Tuning an antibody Fv against an ArsR-type helix-turn-helix protein

The surface this antibody covers is largely helical, with hydrophobic patches set among charged side chains and a short loop between them. It belongs to a bacterial HTH arsR-type domain-containing protein. All structures here are models, and every effect on binding comes from calculation, not experiment.

Target sequence: MNAEQQIEKNIIDSTSEFFKILADNTRLHIINLLLDREMFVNDIANALNMTNSSISHQLKKMKDNDVVKSRKDGKEVYYSLNDDHVKSIFLTTIDHIKHSQEGK

Starting Fv: VH: QVQLQQPGAEVVKPGASVRLSCKASGYTSTISFFNWVKQRPGQGLEWIGNILAQISLTNHNEKFKSKATLTADTSSSTAYMQLSSLTSDDSAVYYCARRGQIGYEMEYWGQGTTLTVSS VL: DVQMTQSPASLSVSVGETVTITCRASENVSINLAWYQQKQGKSPQLLVYAVSFLGAGVPSRFSGSGSGTQYSLKINSLQSEDFGSYYCQHSYKYPRTFGSGTKLEIK

Here is the predicted structure of the unmutated complex.
């Protein structure tokens, strides 16, 4: 393989890991909440009727894969979507699904 | 099929308080913020704030923070806004809006409540 | 707060014309830009979100574009039902703010 394929392989592998994180109902519901604003773990857990430990586990996976980012404010840790690219990918996917279902 | 039901009109006296309601119907419990928007006669739109009803998480435009108090009742899928110390400047149409099936926060709008503050 | 400067304030146009309304943000709002239509005596209706995605049931003669601080709503082949007021709005941060509006009138 040439050098271009080696660079593309590393990017493709990382892209695959990113989409694996998105391929989960709980993590998609977390993204949906975070479209409106940043939130801390307790608020996310309460909104989704799940435990703090379960949500913290999901957020760690998402953060490790650049789906979300965090900031500390005193004792509280707030999460938001990592960047506008993540937001755009989510919205484009929802738009695609809505159009596909309307066309059928 | 999603609808936000607001009372059509309220007439109140200066100095009083009023509580406006926004009842969501026609869909299952969707976790989303209820947004409130003010429009004075012949004027544009102003975002007042929002609330995530399930946990009573609120955000305010600072302009309205002392004027508007946002609450919600998840059992009835109803958001409320209390406006205090009413003056003629508060005479306006007040809309509620929230997310629907797309990923946008103000997809569905209520018909608005026309508030008239009159002596 | 992000200031949204919308132009023009009003337009008189005929059915069949193409109209462009612009919106300038005082800071970069990225993809966080929406457009609303408000007909006389009615609530606002979502036309465009995330700059260029059409709301449910919105005709394809409407299109949104832009990035950073400059955004446009274009209406191709204006129809009689398109008259009313148009507002841009950002959802980049709190508070959400709207443009001052564009009133579209029949010539």
């Amino acid at each position: 393989m040439n050098a271009e394929q080696q660079i593309e392989k590393n990017i493709i592998d990382s892209t695959s890991e990113f989409f694996k994180i998105l391929a989960d109902n709980t993590r998609l519901h977390i993204i949906n909440l975070l479209l409106d604003r940043e939130m801390f773990v307790n608020d996310i857990a309460n909104a989704l009727n799940m435990t703090n430990s379960s949500i913290s586990h999901q957020l760690k996976k998402m953060k490790d894969n650049d789906v979300v980012k965090s900031r500390k404010d005193g004792k509280e840790v707030y999460y938001s979507l990592n960047d506008d690219h993540v937001k755009s990918i989510f919205l484009t996917t929802i738009d695609h699904i809505k159009h596909s279902q309307e066309g059928k | 099929q999603v609808q936000l039901q607001q009372p059509g009109a309220e007439v109140v006296k200066p100095g009083a308080s009023v509580r406006l309601s926004c009842k969501a119907s026609g869909y299952t419990s969707t976790i989303s913020f209820f947004n409130w928007v003010k429009q004075r006669p012949g004027q544009g739109l102003e975002w007042i704030g929002n609330i995530l009803a399930q946990i009573s998480l609120t955000n305010h435009n600072e302009k309205f923070k002392s004027k508007a108090t946002l609450t919600a009742d998840t059992s009835s899928s109803t958001a409320y806004m209390q406006l205090s110390s009413l003056t003629s400047d508060d005479s306006a149409v007040y809309y509620c809006a929230r997310r629907g099936q797309i990923g946008y926060e103000m997809e569905y709008w209520g018909q608005g409540t026309t508030l008239t503050v009159s002596s | 707060d992000v200031q949204m400067t919308q132009s023009p304030a009003s337009l008189s146009v005929s059915v069949g014309e193409t109209v462009t309304i612009t919106c300038r943000a005082s800071e970069n709002v990225s993809i966080n830009l929406a457009w609303y239509q408000q007909k006389q005596g009615k609530s606002p209706q979502l036309l465009v979100y995330a700059v260029s995605f059409l709301g449910a049931g919105v005709p394809s003669r409407f299109s949104g574009s832009g990035s950073g601080t400059q955004y446009s709503l274009k209406i191709n082949s204006l129809q009689s039902e398109d008259f009313g007021s148009y507002y841009c709005q950002h959802s980049y941060k709190y508070p959400r703010t709207f443009g001052s509006g564009t009133k579209l009138e029949i010539k």

Heavy-chain residues carry the prefix H:, light-chain residues L:, and target residues none. Numbering runs sequentially along each chain, not by an antibody scheme.

At the start, CDR-H1 and CDR-H2 cover L33 and the stretch from D43 to L48. Both chains gather around D36 and R37, and the light chain also lies along the helix running from D84 to D95. Each mutant is built on, and compared with, the current lead, which is initially this starting Fv.

1. H:G103L adds a side chain to a CDR-H3 glycine that only grazes L35 and L91. Predicted binding is essentially unchanged, and the mutation is not kept. The leucine packs against I94 and H:R99 gains a hydrogen bond to N32, so there seems to be room here, but these contacts bring no evident benefit.

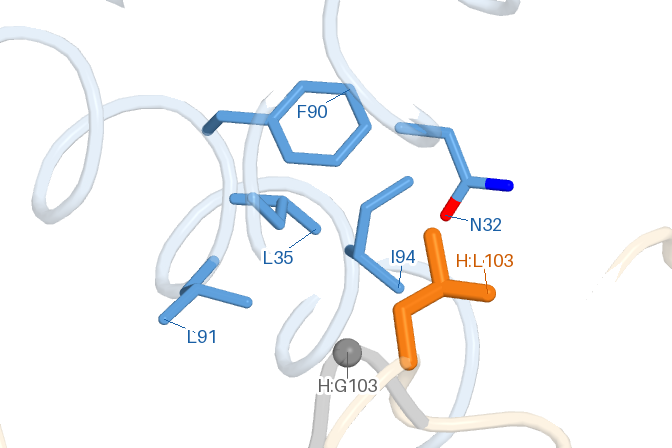
H:G103L near N32, L35, L91 and I94, with the old side chain gray, the new one orange and target residues blue. Dashes in these pictures mark polar contacts in a single prediction; some don't hold up in repeat predictions, and the text doesn't count them.

2. H:I55L + L:S30F + L:S91T alters an isoleucine resting on D43 and N46, a serine hydrogen-bonded to D84, and a serine that brushes K87. The combination is predicted to impair binding severely and is dropped. No reliable pose emerges. A phenyl ring may crowd D84, but the three mutations cannot be separated.

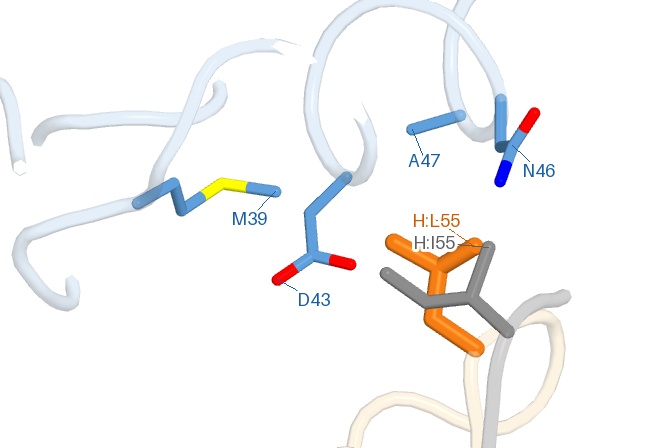
H:I55L beside M39, D43, N46 and A47.

3. In L:F53L + L:Y94R + L:R96K, the original phenylalanine lies across L91, T92 and D95, the tyrosine packs against R37, and the arginine hydrogen-bonds to the D36 backbone. This mutant is predicted to diminish binding, cannot be placed with confidence, and is set aside. An arginine facing R37 could be repelled, and lysine may not reproduce the backbone bond, though neither idea is tested alone.

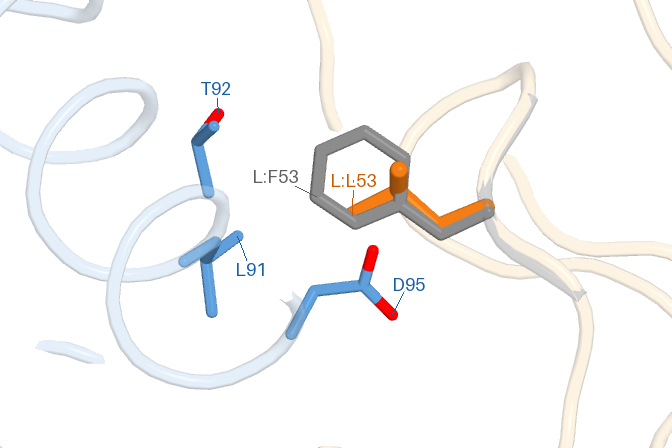
L:F53L with L91, T92 and D95, the mutant laid onto the lead's pose.

4. L:F53S changes only that CDR-L2 ring over L91, T92 and D95. It is predicted to impair binding, so the lead stands. The pose is again uncertain, but this time a single mutation is responsible. A small polar serine probably leaves this partly hydrophobic face of the helix uncovered.

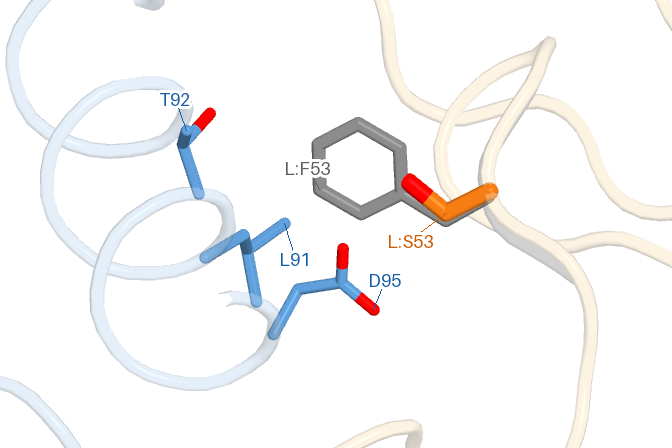
L:F53S with L91, T92 and D95, superimposed on the lead's pose.

5. L:S30G removes the CDR-L1 hydroxyl of a serine that packs against D84 and hydrogen-bonds to it. The mutation is predicted to improve binding and enters the current lead. Glycine itself hardly meets D84, but the backbone of neighboring L:I31 now forms a hydrogen bond to it. Glycine likely lets the loop settle so that its main chain can serve the aspartate.

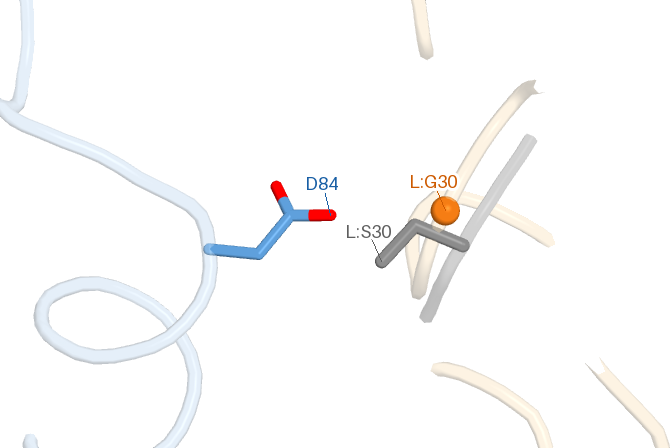
L:S30G next to D84.

6. H:L57V + L:N32W + L:Y94H replaces the leucine and tyrosine that flank R37, along with the asparagine hydrogen-bonded to K87. Together they are predicted to diminish binding sharply, and none is retained. With no dependable pose, I can only suggest that tryptophan is too bulky near K87, or that smaller side chains enclose R37 less well.

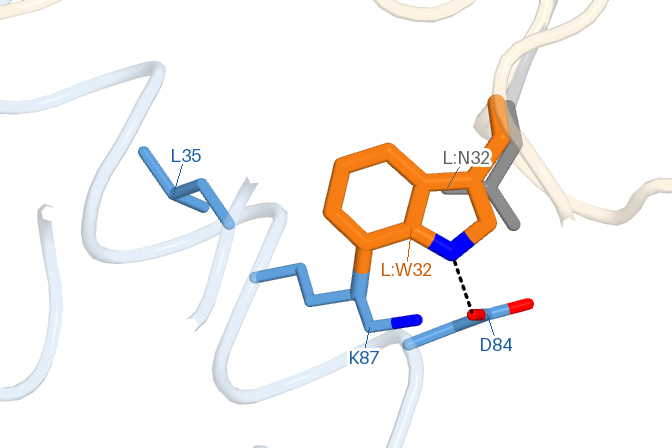
L:N32W among L35, D84 and K87.

7. H:R99Y exchanges the CDR-H3 arginine that forms a salt bridge with D36 and a hydrogen bond to the N32 backbone. On its own it is predicted to impair binding greatly, and it is rejected. The model finds no convincing pose. Tyrosine cannot supply the positive charge, which may matter all the more because the acidic H:E105 also sits close to D36.

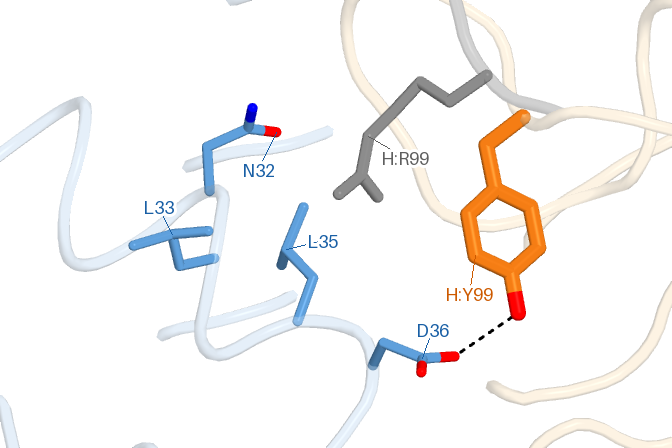
H:R99Y with N32, L33, L35 and D36.

8. H:R99N + L:A50F + L:Y94E changes the same partner of D36 and N32, an alanine at the edge of L91, and the tyrosine against R37. The set is predicted to diminish binding markedly and is discarded, with its pose unresolved. Glutamate might be expected to suit R37, but any such benefit is hidden. Losing the salt bridge could be enough to explain the result, although the other mutations may contribute.

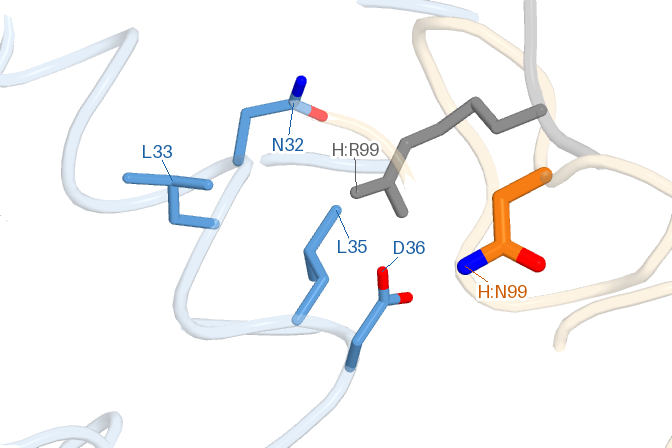
H:R99N near N32, L35 and D36, with the mutant overlaid on the lead's pose.

9. H:L57Y + H:R99Q + L:V29Y involves the leucine on R37, the arginine paired with D36, and a valine with no consistent target contact. This mutant is predicted to impair binding heavily, leaving the lead as it is. Its placement is unreliable. Glutamine can donate hydrogen bonds but is neutral, which fits a need for charge at H:99 without clearing either tyrosine of blame.

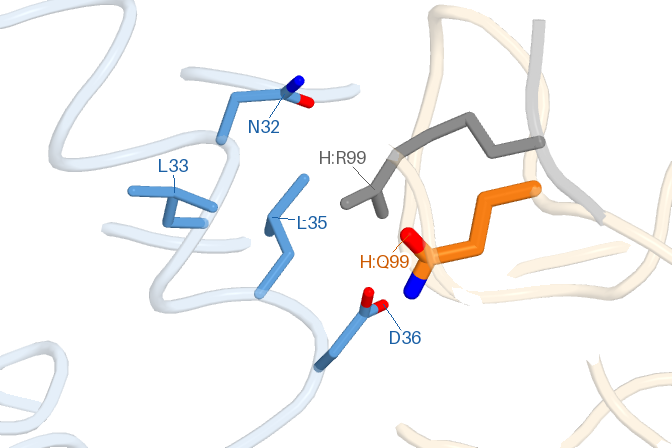
H:R99Q near N32, L33 and D36, shown in the lead's pose.

10. H:I31F + H:L57Y + H:G103Q enlarges an isoleucine packed on A47, the leucine beside R37, and the glycine that now skims L35 and K98. The trio is predicted to diminish binding drastically and is not carried forward. No trustworthy pose shows why. Crowding is plausible, though the tolerated leucine at H:103 argues against size alone being the problem there.

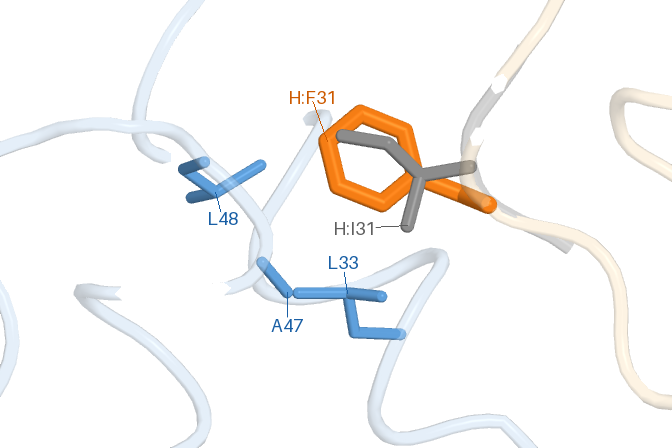
H:I31F facing L33, A47 and L48.

11. H:I102L reshapes a CDR-H3 residue that packs on I94 and hydrogen-bonds through its backbone to K98. The swap is predicted to boost binding, and the mutant becomes the current lead. Leucine keeps both interactions and also reaches N32, while L:F53 loses its packing on D95. Moving the branch point away from the backbone seems to help the side chain fit between the two target helices.

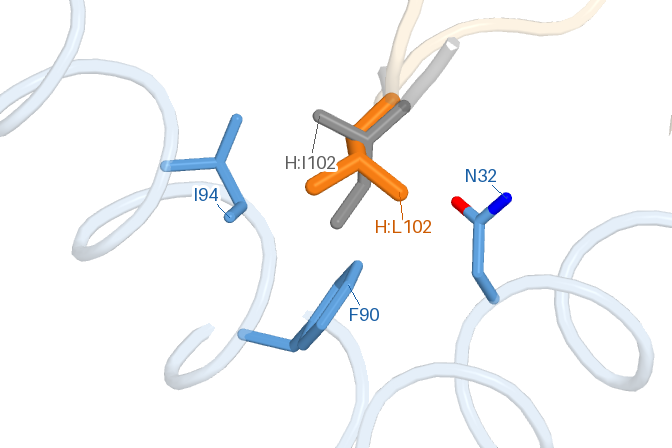
H:I102L among N32, F90 and I94.

12. H:I31M + H:I55E + H:R99Y substitutes the isoleucine now resting on L33 and L48, the isoleucine over D43, N46 and A47, and the arginine engaging N32 and D36. The result is predicted to impair binding profoundly, so the lead is unchanged. No pose can be assigned with confidence. H:R99Y is already costly alone, and a glutamate near D43 may add repulsion.

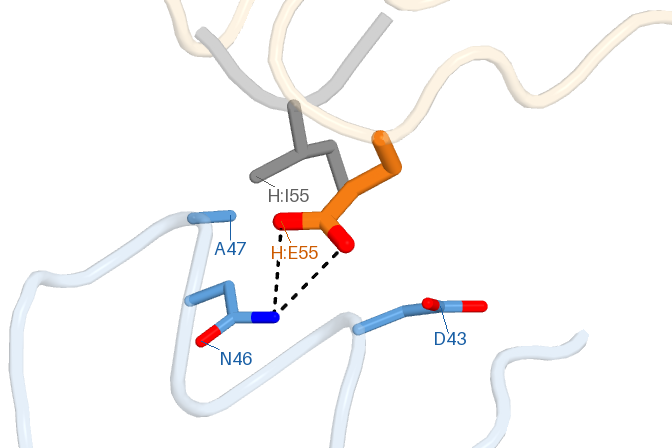
H:I55E beside D43, N46 and A47.

13. H:L102T + H:G103T + L:F53L alters the leucine touching N32, I94 and K98, the glycine whose backbone now bonds to N32, and the phenylalanine on T92. These mutations are predicted to diminish binding steeply and are left behind. The binding mode is uncertain. Adjacent beta-branched threonines might strain the tip of CDR-H3 and give I94 less hydrophobic cover, but no single cause is isolated.

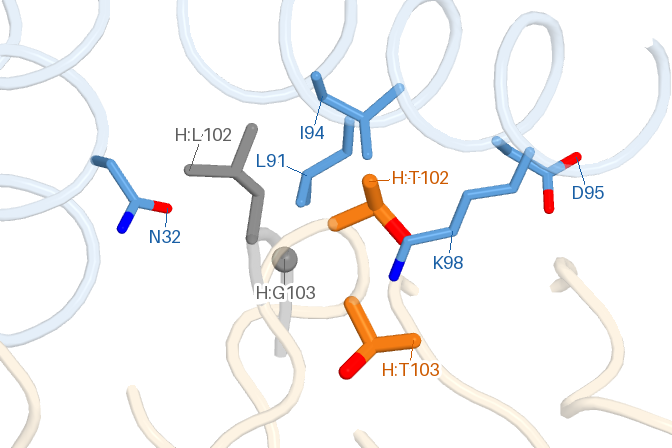
H:L102T and H:G103T near N32, I94 and K98, mapped onto the lead's pose.

14. H:I31D + H:Q101L + L:F53L changes the isoleucine on L33 and L48, a glutamine in glancing contact with N32, and the phenylalanine on T92. The combination is predicted to improve binding, and all three join the current lead. H:D31 hydrogen-bonds to H29 while still packing on L33 and L48, the H:L101 backbone bonds to N32, and L:L53 packs on L91. Nearby, H:L52 gains contact with L33 and H:Q54 with A47, although H:N59 stops packing on R37. The gain may reflect a polar partner for H29 and a better-seated heavy chain, but no one mutation can take the credit. Leucine at L:53 is evidently acceptable in this setting, despite appearing in two poorer mutants.

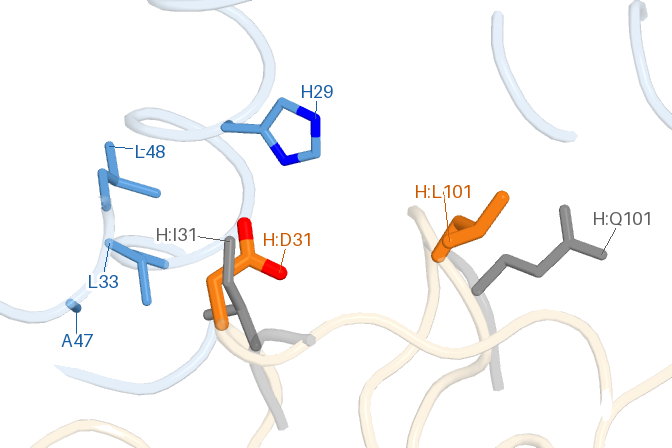
H:I31D and H:Q101L with H29, L33, A47 and L48.

15. H:L57N puts an amide in place of the CDR-H2 leucine packed against R37. It is predicted to impair binding and is not adopted. The asparagine does hydrogen-bond to R37, but the packing disappears, as does the bond between H:D31 and H29. Nonpolar contact with the long arginine side chain appears to be worth more than a probably exposed hydrogen bond.

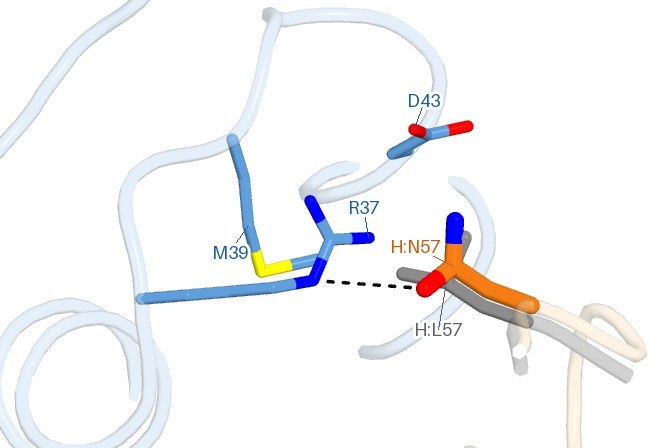
H:L57N near R37, M39 and D43.

16. H:S56G + H:G103T + H:Y104N replaces a serine without steady target contact, the glycine bonded to N32, and a tyrosine just reaching L91. This mutant is predicted to diminish binding substantially, and the lead is kept. H:G56 stays clear of the target, H:T103 loses the N32 bond and only skims L91 and K98, and H:N104 packs on L35 and bonds to its backbone. H:R99 gains a bond to the N32 backbone, while L:Y94 and L:R96 add a hydrogen bond and a salt bridge, respectively, to D36. However, H:D31 loses its packing on L48, H:F33 on R37, and H:L52 on L33. The new polar contacts apparently fail to repay that lost packing.

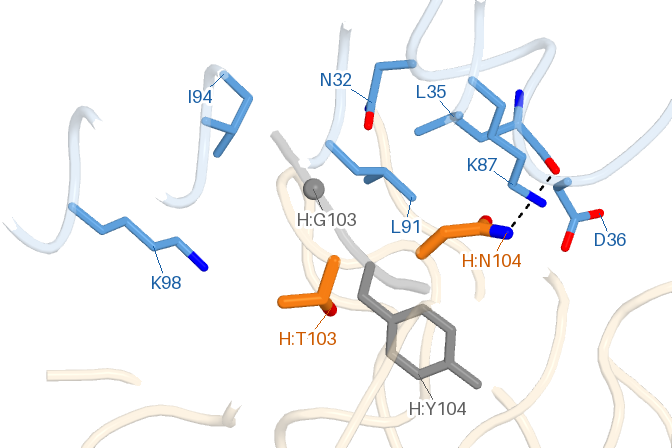
H:G103T and H:Y104N with N32, L35, D36, L91 and K98.

The best design is therefore mutant 14, which carries H:I31D + H:Q101L + H:I102L + L:S30G + L:F53L. It has a confidently modelled interface and is predicted to bind far better than the starting Fv.

Final Fv: VH: QVQLQQPGAEVVKPGASVRLSCKASGYTSTDSFFNWVKQRPGQGLEWIGNILAQISLTNHNEKFKSKATLTADTSSSTAYMQLSSLTSDDSAVYYCARRGLLGYEMEYWGQGTTLTVSS VL: DVQMTQSPASLSVSVGETVTITCRASENVGINLAWYQQKQGKSPQLLVYAVSLLGAGVPSRFSGSGSGTQYSLKINSLQSEDFGSYYCQHSYKYPRTFGSGTKLEIK

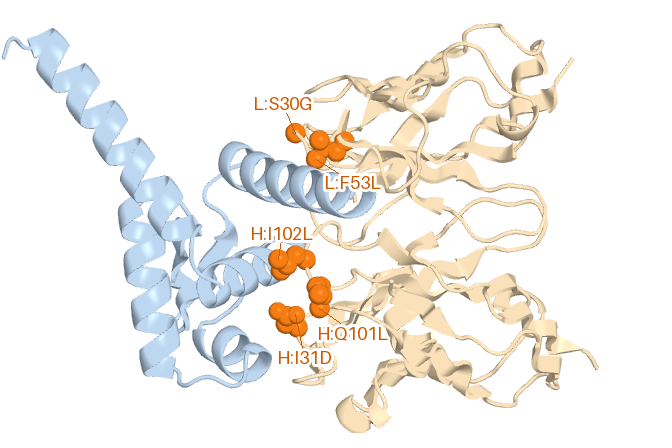
The final complex, with the target pale blue, the binder pale orange, and side chains that differ from the start as orange spheres.

What the predictions favor on this target is a charged anchor surrounded by well-fitted packing. The anchor is an arginine at H:99, paired with D36 and hydrogen-bonded to N32. Leucine suits H:102, where it meets N32, F90 and I94, while the CDR-H3 backbone bonds to N32 and K98, and H:E107 pairs with K98. R37 is best flanked by nonpolar or aromatic side chains, here H:F33, H:L57 and L:Y94. Aspartate at H:31 fits beside H29, though it was introduced only in combination.

Along the helix under the light chain, the models prefer glycine at L:30, with the adjacent backbone bonded to D84, and a hydrophobic residue at L:53 over L91. L:N32 and L:Y49 provide polar partners for K87 and D95. The changes to avoid are neutral replacements at H:99, a small polar residue at L:53, and trading packing around R37 or L33 for extra hydrogen bonds.